Side-chain edits in an antibody Fv modelled against a GIY-YIG domain-containing protein

The target was a GIY-YIG domain-containing protein from the FCB group, with the sequence: MPFWVYILKSRTEDRYYIGSTQNLKKRLEEHNSKKKRWTSRFQPWEIMYSEAFSNRGEAVKRERMLKSKEGIKEKLQIIEKSNQVEHP

The starting Fv had the sequence: VH: EVQLVESGGGLVQPGGSLRLSCAASGFTIGSYYMSWVRQAPGKGPEWVANIWPGSGSTHYVDSVKGRFTISRDNAKNSLYLQMNSLRAEDTAVYYCARGMGGPWALEYWGQGTLVTVSS VL: DIQMTQSPSSLSASVGDRVTVTCRASEFVANFLNWYQQKPGKAPKVLIYAARNLQSGVPSRFSGSGSGTDFTLTISSLQPEDFATYYCQQGFDWTSTFGQGTKLEIK

In silico complex, binder last:
Amino acid sequence: MPFWVYILKSRTEDRYYIGSTQNLKKRLEEHNSKKKRWTSRFQPWEIMYSEAFSNRGEAVKRERMLKSKEGIKEKLQIIEKSNQVEHP
Amino acid sequence: EVQLVESGGGLVQPGGSLRLSCAASGFTIGSYYMSWVRQAPGKGPEWVANIWPGSGSTHYVDSVKGRFTISRDNAKNSLYLQMNSLRAEDTAVYYCARGMGGPWALEYWGQGTLVTVSS
Amino acid sequence: DIQMTQSPSSLSASVGDRVTVTCRASEFVANFLNWYQQKPGKAPKVLIYAARNLQSGVPSRFSGSGSGTDFTLTISSLQPEDFATYYCQQGFDWTSTFGQGTKLEIK
């Protein structure tokens, strides 16, 4: 079973969420559940990016890097590539 | 302009080895999800291997694990597939492809290179 | 591995017809479902990515819908150049599985 680092995009606002999990479907359902959280305001969420790792340590390290100041450029590049429009 | 050009295909006997190359231009290969996809005569495409941007994590379809190795050389802007212990069922056109982040659609494909494994 | 099953395996249709092709995943794939067109002697070409998004340069008569496990590709008014084989592909799992294809023949 792979470990996933993922980025969610809100379908209603320009907002993103980064996390890691062993079960992308269950985690997505949790973010879209009726539980009262700050993220409930931005539902529904969709997965826009996922990246598989063979071990948890690498996935956690990747998640931390993408959330960090040093990782902001790469995070933005991933988001841009996930929404890429082919140049006419 | 994004371009992918495969090379290295040919006729090889079962048990033999072959190394495929894919020269990329118009983008930096290490920044993108890259994949090898093969298509046997009369069949649909079959994903073979991928290499993830940044981390360089690699994954393989079960039928090639332990026999095939995907790699990239960022200095040469090239992707490779080392194929060892080849079998008749590995006969296919092999494509190099660049993935679109998120949905991992393969938005750019090379022309393909034919690998024939026959005694 | 996630298995992708397309229906129908083949169909014949006339220019101007509305055509639908379905794809079913054996497991949840969210909206990470992509559609490709392939003509003889050519590499596949992506038409639709993430279930419903039209790739740049693809005619607007192509559309996609669905999420989770059930997906549909629609051609609203078939043109002669649409004669091809169509494939779905899931990008949710690291295995990146393709469907077996739907061959579209023009009557």
């Amino acid at each position: 079973m792979p470990f996933w680092v993922y980025i969610l995009k809100s379908r209603t606002e320009d907002r993103y969420y980064i996390g890691s999990t062993q079960n992308l479907k269950k985690r997505l359902e949790e973010h879209n559940s009726k539980k009262k959280r700050w993220t409930s305001r931005f539902q529904p969420w969709e997965i826009m990016y996922s990246e598989a790792f063979s071990n948890r340590g690498e996935a956690v390290k990747r998640e931390r890097m993408l959330k960090s100041k040093e990782g902001i450029k790469e995070k933005l590049q991933i988001i841009e590539k996930s929404n890429q429009v082919e140049h006419p | 302009e994004v371009q992918l050009v495969e090379s290295g295909g040919g006729l090889v006997q079962p048990g033999g080895s072959l190394r495929l190359s894919c020269a990329a231009s118009g983008f930096t290969i290490g920044s993108y999800y890259m994949s090898w996809v093969r298509q046997a005569p009369g069949k649909g495409p079959e994903w073979v291997a991928n290499i993830w941007p940044g981390s360089g994590s690699t994954h393989y379809v079960d039928s090639v694990k332990g026999r095939f190795t995907i790699s990239r050389d960022n200095a040469k802007n090239s992707l490779y597939l080392q194929m060892n212990s080849l079998r008749a069922e590995d006969t296919a056109v092999y494509y190099c492809a660049r993935g679109m982040g998120g949905p991992w659609a393969l938005e750019y494909w090379g022309q393909g290179t034919l690998v024939t494994v026959s005694s | 591995d996630i298995q992708m099953t397309q229906s129908p395996s083949s169909l014949s249709a006339s220019v101007g017809d509305r055509v639908t092709v379905t794809c079913r995943a054996s497991e949840f794939v969210a909206n990470f479902l992509n559609w490709y067109q392939q003509k003889p002697g050519k590499a596949p070409k992506v038409l639709i990515y993430a279930a419903r998004n039209l790739q740049s340069g693809v005619p607007s008569r192509f559309s996609g819908s669905g999420s989770g496990t059930d997906f549909t590709l629609t051609i609203s008014s078939l043109q002669p150049e649409d004669f091809a084989t169509y494939y779905c592909q899931q990008g949710f799992d690291w295995t990146s599985t393709f469907g077996q294809g739907t061959k579209l023949e023009i009557k």

All structures and outcomes described here were predicted rather than measured, and real binding may differ.

The first step was L:p.Arg52Tyr/L:p.Phe92Ile (H: and L: mark the binder's heavy and light chains, each numbered sequentially; unprefixed residues are the target's). L:Arg52 in CDR-L2 formed a salt bridge with Glu46 near the like-charged Arg11, and L:Phe92 in CDR-L3 rested against Leu24. If these edits were made, binding would probably be severely compromised. The variant could not be placed reliably on the target, and the starting design remained the running best.

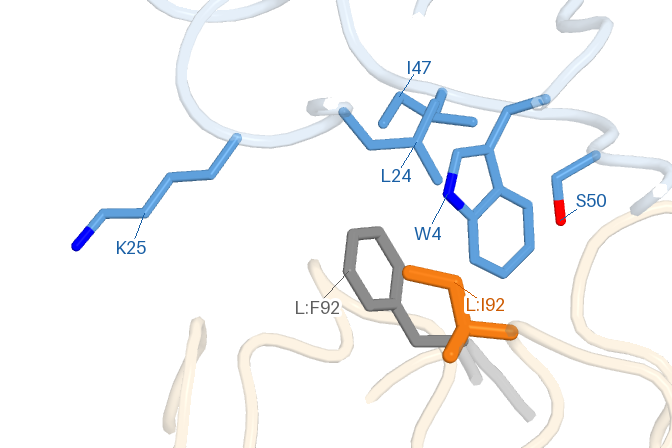
L:p.Phe92Ile near Leu24 and Ile47, with the old side chain gray, the new one orange and target residues blue. Throughout, dashed lines are the polar contacts of just the one model drawn; the text goes by what most predictions agree on, which may be fewer bonds.

The second step was H:p.Tyr32Ser/H:p.Gly101Thr/H:p.Trp104Leu/L:p.Arg52Asn. H:Tyr32 in CDR-H1 lay against Lys81, and L:Arg52 paired with Glu46. In CDR-H3, H:Gly101 grazed Lys81 and Ser82, while H:Trp104 covered Tyr49 and Ser50 and hydrogen-bonded to the Ser50 backbone. Benchmarked against the running best, the variant ranked far lower for predicted binding. No dependable complex emerged, and no single edit could be blamed.

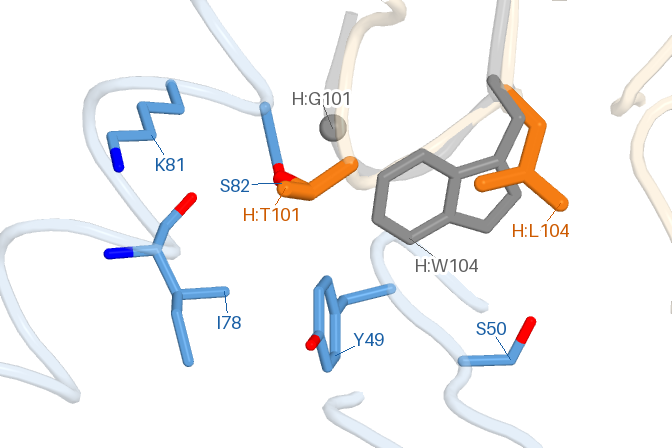
H:p.Gly101Thr/H:p.Trp104Leu overlaid on the earlier pose, near Tyr49, Ser50 and Lys81.

The third step, H:p.Tyr32Phe, removed the hydroxyl from the ring contacting Lys81. The predicted binding outcome was a wash, and the edit was not kept. Phenylalanine still met Lys81, suggesting that the ring sufficed, and L:Tyr49 gained contact with Val85.

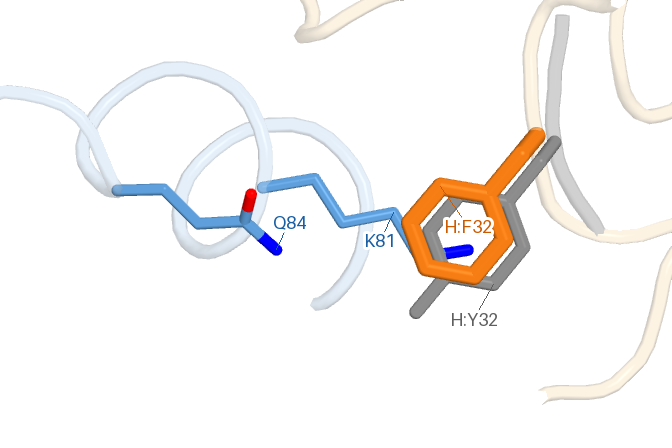
H:p.Tyr32Phe beside Lys81 and Gln84.

The fourth step, L:p.Phe92Tyr, added a hydroxyl to the ring against Leu24. Relative to the running best, the variant was predicted to bind far worse. Its placement was uncertain, but this hydrophobic site may have lacked room or a polar partner for the hydroxyl.

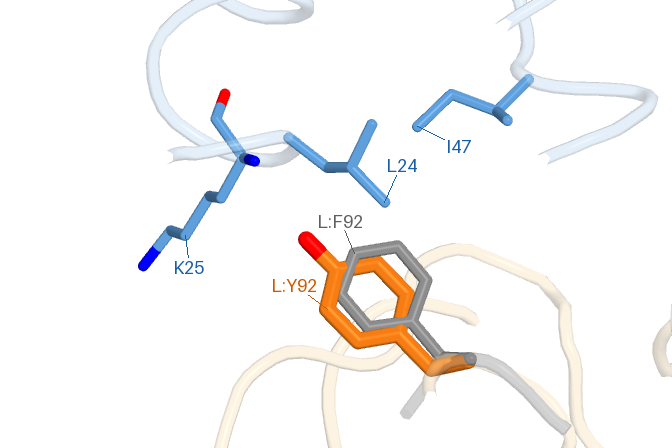
L:p.Phe92Tyr overlaid on the earlier pose, near Leu24, Lys25 and Ile47.

The fifth step, H:p.Gly54Asn, altered a CDR-H2 residue with no consistent target contact. Predicted affinity rose, and the variant became the running best. The asparagine lightly brushed Glu51, Arg62 and Glu74, so a neutral, polar amide probably suited this charged patch. L:Trp94 also reached Met1, while L:Phe32 lost Met48 and Tyr49.

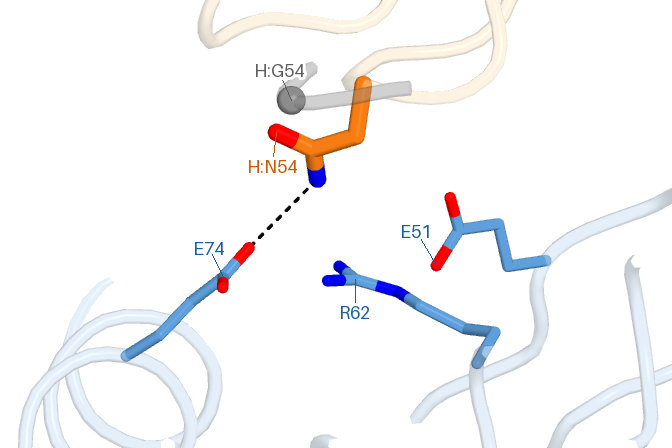
H:p.Gly54Asn among Glu51, Arg62 and Glu74.

The sixth step, H:p.Trp104His, replaced the indole that lay over Tyr49 and Ser50 and hydrogen-bonded to the latter. The edit yielded a much tighter predicted binder and was carried forward. Histidine retained the bond to the Ser50 backbone, and L:Phe32 regained Met48 and Tyr49, although L:Asn31 lost a hydrogen bond to Glu46. The smaller ring may have relieved crowding while preserving the polar anchor.

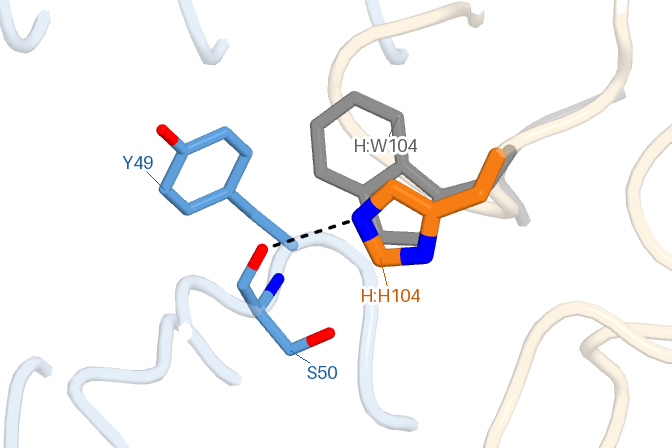
H:p.Trp104His beside Tyr49 and Ser50.

The seventh step was H:p.Gly102Leu/L:p.Arg52Asp. H:Gly102 in CDR-H3 skimmed Met48, Tyr49, Ser50 and Ser82, and L:Arg52 paired with Glu46. With these edits, binding would probably be badly compromised, so neither was kept. No reliable arrangement was found; leucine may have crowded the loop, or aspartate may have repelled Glu46.

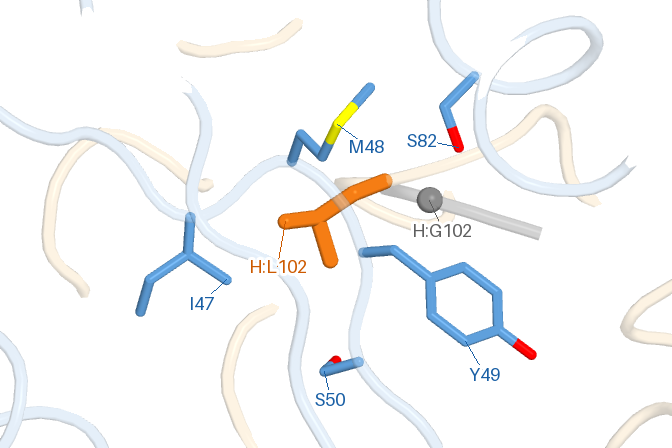
H:p.Gly102Leu near Met48, Tyr49, Ser50 and Ser82.

The eighth step was H:p.Gly101Glu/H:p.Gly102Asp/L:p.Phe32Leu/L:p.Phe92Gln. Both glycines bordered Tyr49 and Ser50, L:Phe32 in CDR-L1 covered the strand from Ile47 to Tyr49, and L:Phe92 met Leu24. Against the running best, the variant ranked far lower for predicted binding. Its contacts were unresolved, but adding two charges and removing two rings plausibly mismatched this largely nonpolar surface.

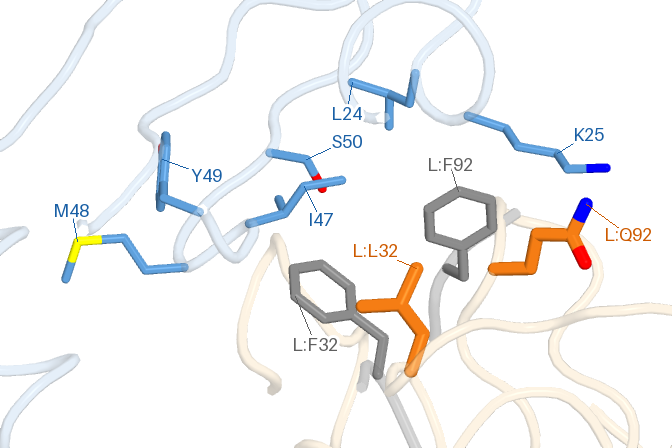
L:p.Phe32Leu/L:p.Phe92Gln overlaid on the earlier pose, near Leu24, Ile47 and Tyr49.

The ninth step, L:p.Phe32Asn, exchanged the ring along Ile47 to Tyr49 for an amide. Compared with the running best, the predicted binding outcome was a large loss. The binder sat differently, with asparagine hydrogen-bonded to the backbone and side chain of Ser50. These bonds apparently could not replace the hydrophobic contact.

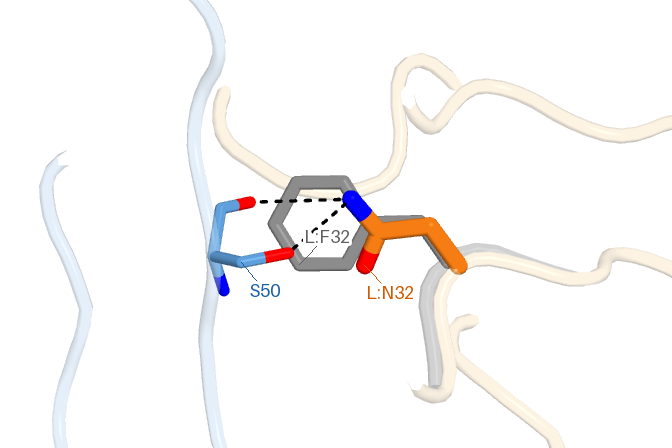
L:p.Phe32Asn beside Ser50, with the old binder overlaid on the new pose.

The tenth step, L:p.Phe92Leu, made the side chain against Leu24 aliphatic. Relative to the running best, the variant was expected to bind far worse. Leucine still met Leu24, and its backbone bonded to Ser50, but hydrogen bonds from H:Asn54 to Glu51 and H:Ser55 to Ala52 disappeared. The phenyl ring's shape may therefore have helped seat the whole Fv.

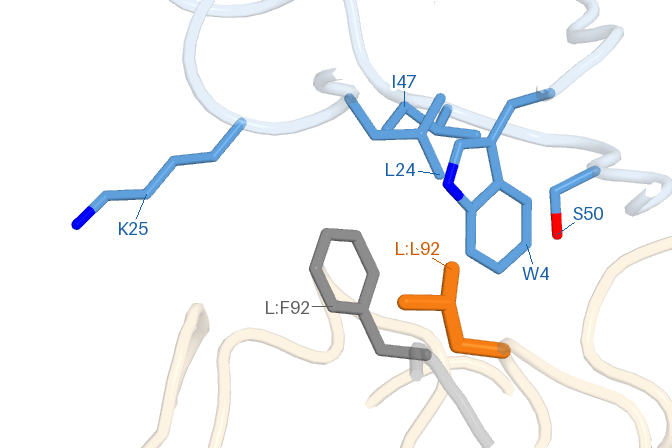
L:p.Phe92Leu near Leu24, Ile47 and Ser50.

The eleventh step was H:p.Asn54Tyr/L:p.Phe28Val/L:p.Phe32Val/L:p.Tyr49Glu. H:Asn54 hydrogen-bonded to Glu51, and framework L:Tyr49 to the Gln84 backbone. In CDR-L1, L:Phe28 contacted Lys25 and Leu28, and L:Phe32 covered Ile47 to Tyr49. Predicted affinity fell sharply below that of the running best. H:Tyr54 turned to Phe53 and Arg62, L:Val28 kept only Lys25, L:Val32 had no stable partner, and L:Glu49 merely grazed Ser82. Lost hydrogen bonds and reduced hydrophobic cover could both have contributed.

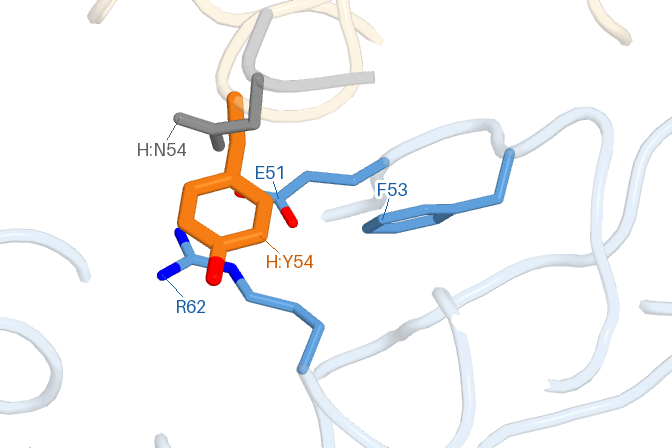
H:p.Asn54Tyr among Glu51, Phe53 and Arg62.

The twelfth step was H:p.Trp52Phe/L:p.Trp94Val. H:Trp52 in CDR-H2 contacted Trp4, Glu51 and Ala52, and L:Trp94 in CDR-L3 contacted Met1, Pro2 and Trp4. The pair yielded a tighter predicted binder, which became the running best. H:Phe52 gave up Trp4, L:Val94 gave up Met1, and L:Phe32 kept only Ile47. However, the backbones of H:Asn54 and H:Ser55 gained hydrogen bonds to Glu51, suggesting that reduced bulk let CDR-H2 settle closer.

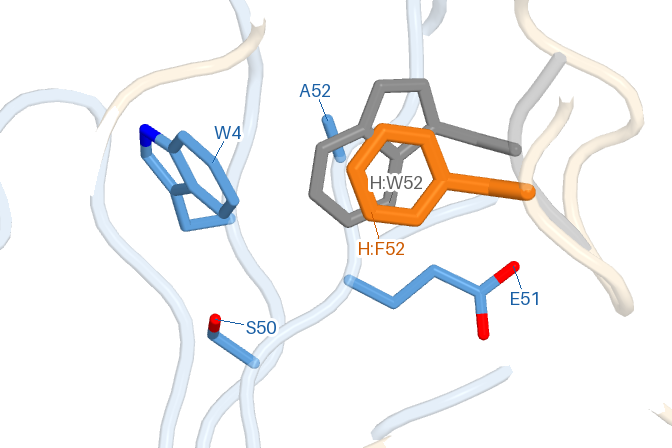
H:p.Trp52Phe beside Trp4, Glu51 and Ala52.

The thirteenth step was H:p.Ser55Gln/L:p.Phe28Asp/L:p.Ala30Ile/L:p.Arg52Pro. H:Ser55 bonded to Glu51 and the Ala52 backbone and touched Phe53. L:Phe28 met Lys25 and Leu28, L:Ala30 brushed Leu28 and Ile47, and L:Arg52 paired with Glu46. If these edits were made, binding would probably be compromised, and they were dropped. In a shifted pose, L:Asp28 formed a salt bridge with Lys25, and L:Ile30 covered Lys25 and Leu28. These gains apparently did not offset the hydrogen bonds lost by H:Gln55 and the salt bridge lost by L:Pro52.

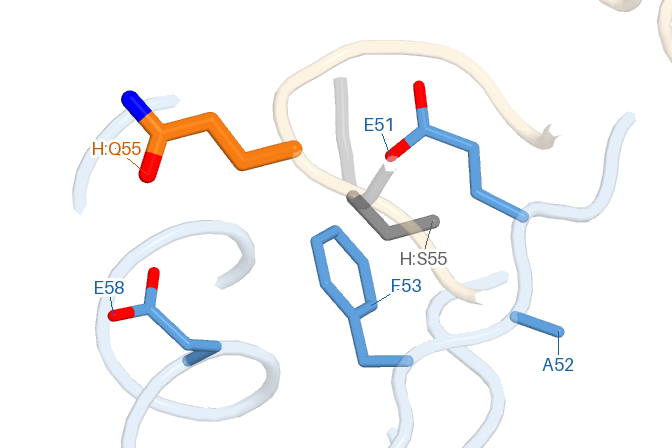
H:p.Ser55Gln near Glu51, Ala52, Phe53 and Glu58.

The fourteenth step was L:p.Phe32Leu/L:p.Leu54Arg. L:Phe32 rested on Ile47, whereas L:Leu54 in CDR-L2 made no regular contact. The variant ranked about equally with the running best for predicted binding and was not adopted. Leucine retained Ile47 and the new arginine found no partner, suggesting that a sizeable aliphatic residue could serve at L:32 in this background.

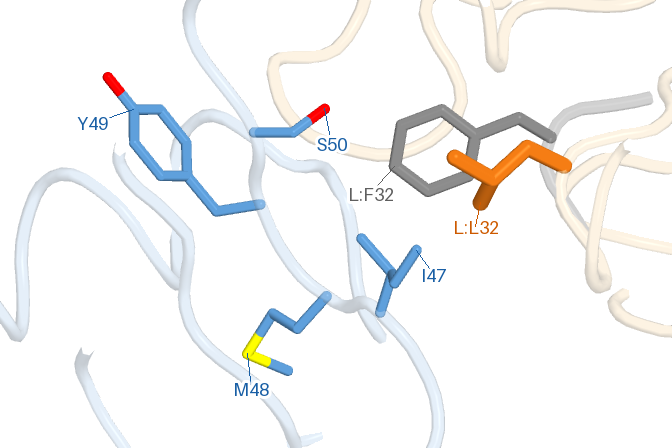
L:p.Phe32Leu along Ile47 to Ser50.

The fifteenth step was H:p.Phe52Trp/H:p.Gly101Ile/H:p.Pro103Val/L:p.Gly91Thr. H:Phe52 contacted Glu51 and Ala52, H:Gly101 shared a backbone hydrogen bond with Ser50, and neither H:Pro103 nor L:Gly91 consistently reached the target. The predicted binding outcome was a gain, and all four edits were kept. H:Trp52 recovered Trp4, H:Ile101 nestled against Tyr49, Ile78 and Lys81, H:Val103 skimmed Ile47 and Met48, and L:Thr91 remained unengaged. The added hydrophobic contact probably helped, although no edit was isolated.

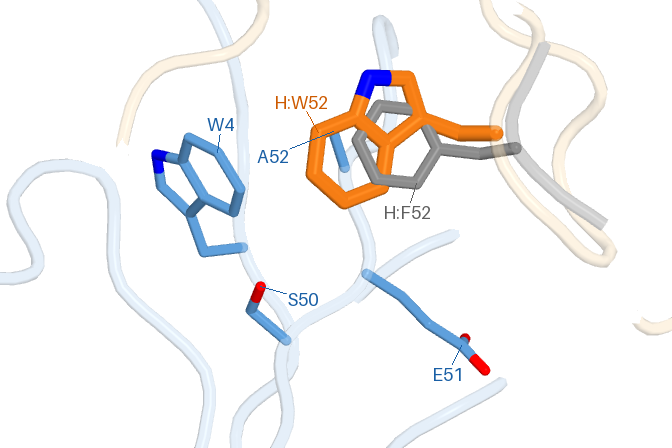
H:p.Phe52Trp beside Trp4, Glu51 and Ala52.

The sixteenth step was H:p.Gly102Ala/L:p.Phe32Tyr. The glycine lay near Met48 to Ser50 and Ser82, and the phenylalanine met Ile47 and Ser50. Relative to the running best, the variant was predicted to bind far worse. Alanine pressed against Ser82 and tyrosine kept only Ile47, changes too modest to explain the loss.

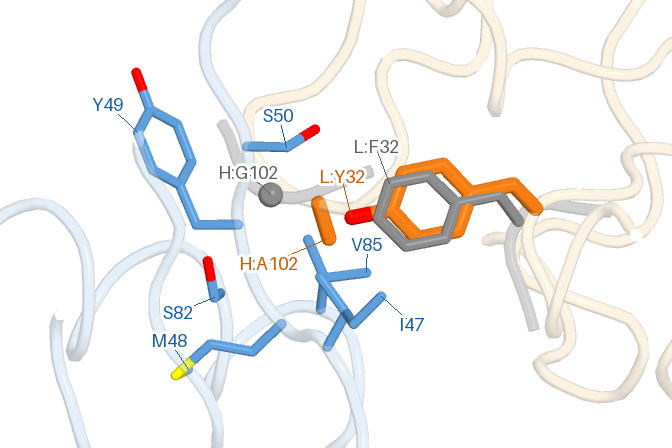
H:p.Gly102Ala/L:p.Phe32Tyr near Ile47, Ser50 and Ser82.

The seventeenth step was H:p.Ser55Thr/L:p.Asn31Tyr/L:p.Tyr49Arg/L:p.Val94Ile. H:Ser55 engaged Ala52 and Phe53, and L:Val94 met Pro2 and Trp4. L:Asn31 brushed Glu46 and Ile47, and L:Tyr49 grazed Ser82, Gln84 and Val85. Predicted affinity fell steeply below that of the running best. The complex was too uncertain to reveal a cause.

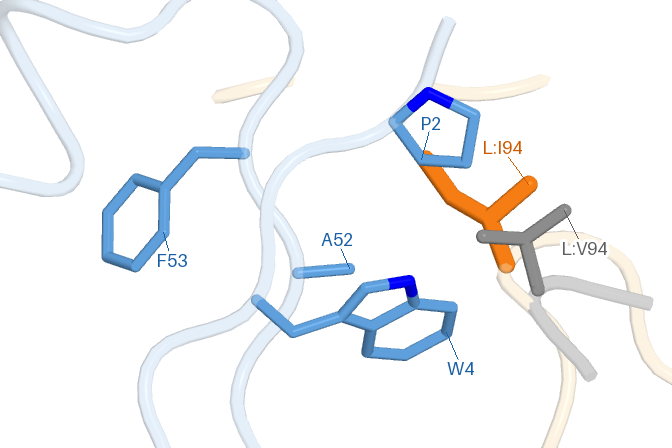
L:p.Val94Ile near Pro2, Trp4, Ala52 and Phe53.

The overall best design came from the fifteenth step and was predicted to bind far better than the start. It carried H:p.Gly54Asn/H:p.Gly101Ile/H:p.Pro103Val/H:p.Trp104His/L:p.Gly91Thr/L:p.Trp94Val, giving the sequence: VH: EVQLVESGGGLVQPGGSLRLSCAASGFTIGSYYMSWVRQAPGKGPEWVANIWPNSGSTHYVDSVKGRFTISRDNAKNSLYLQMNSLRAEDTAVYYCARGMIGVHALEYWGQGTLVTVSS VL: DIQMTQSPSSLSASVGDRVTVTCRASEFVANFLNWYQQKPGKAPKVLIYAARNLQSGVPSRFSGSGSGTDFTLTISSLQPEDFATYYCQQTFDVTSTFGQGTKLEIK

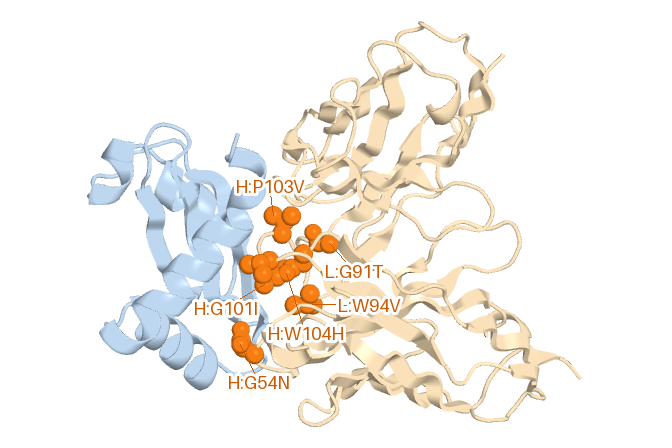
The final complex, with the target pale blue, the binder pale orange and side chains differing from the start as orange spheres.

Overall, the predictions favored a binder that followed the target strand from Glu46 to Phe53, with compact hydrogen-bonding residues flanked by hydrophobic ones. Single edits supported histidine at H:104 for the Ser50 backbone, asparagine at H:54 for Glu51, and phenylalanine at L:92 for Leu24. At L:32, phenylalanine suited Ile47, with leucine tolerated in one background. Combined edits gave less direct support to isoleucine at H:101 between Tyr49 and the Ile78 helix, valine at L:94 against Pro2 and Trp4, and an aromatic residue at H:52. They likewise favored retaining H:Ser55 for Ala52, L:Phe28 for Lys25 and L:Arg52 for Glu46. The predictions disfavored tyrosine or leucine at L:92, asparagine at L:32, and every combination that replaced H:Gly102 or L:Arg52, although neither of those two was edited alone.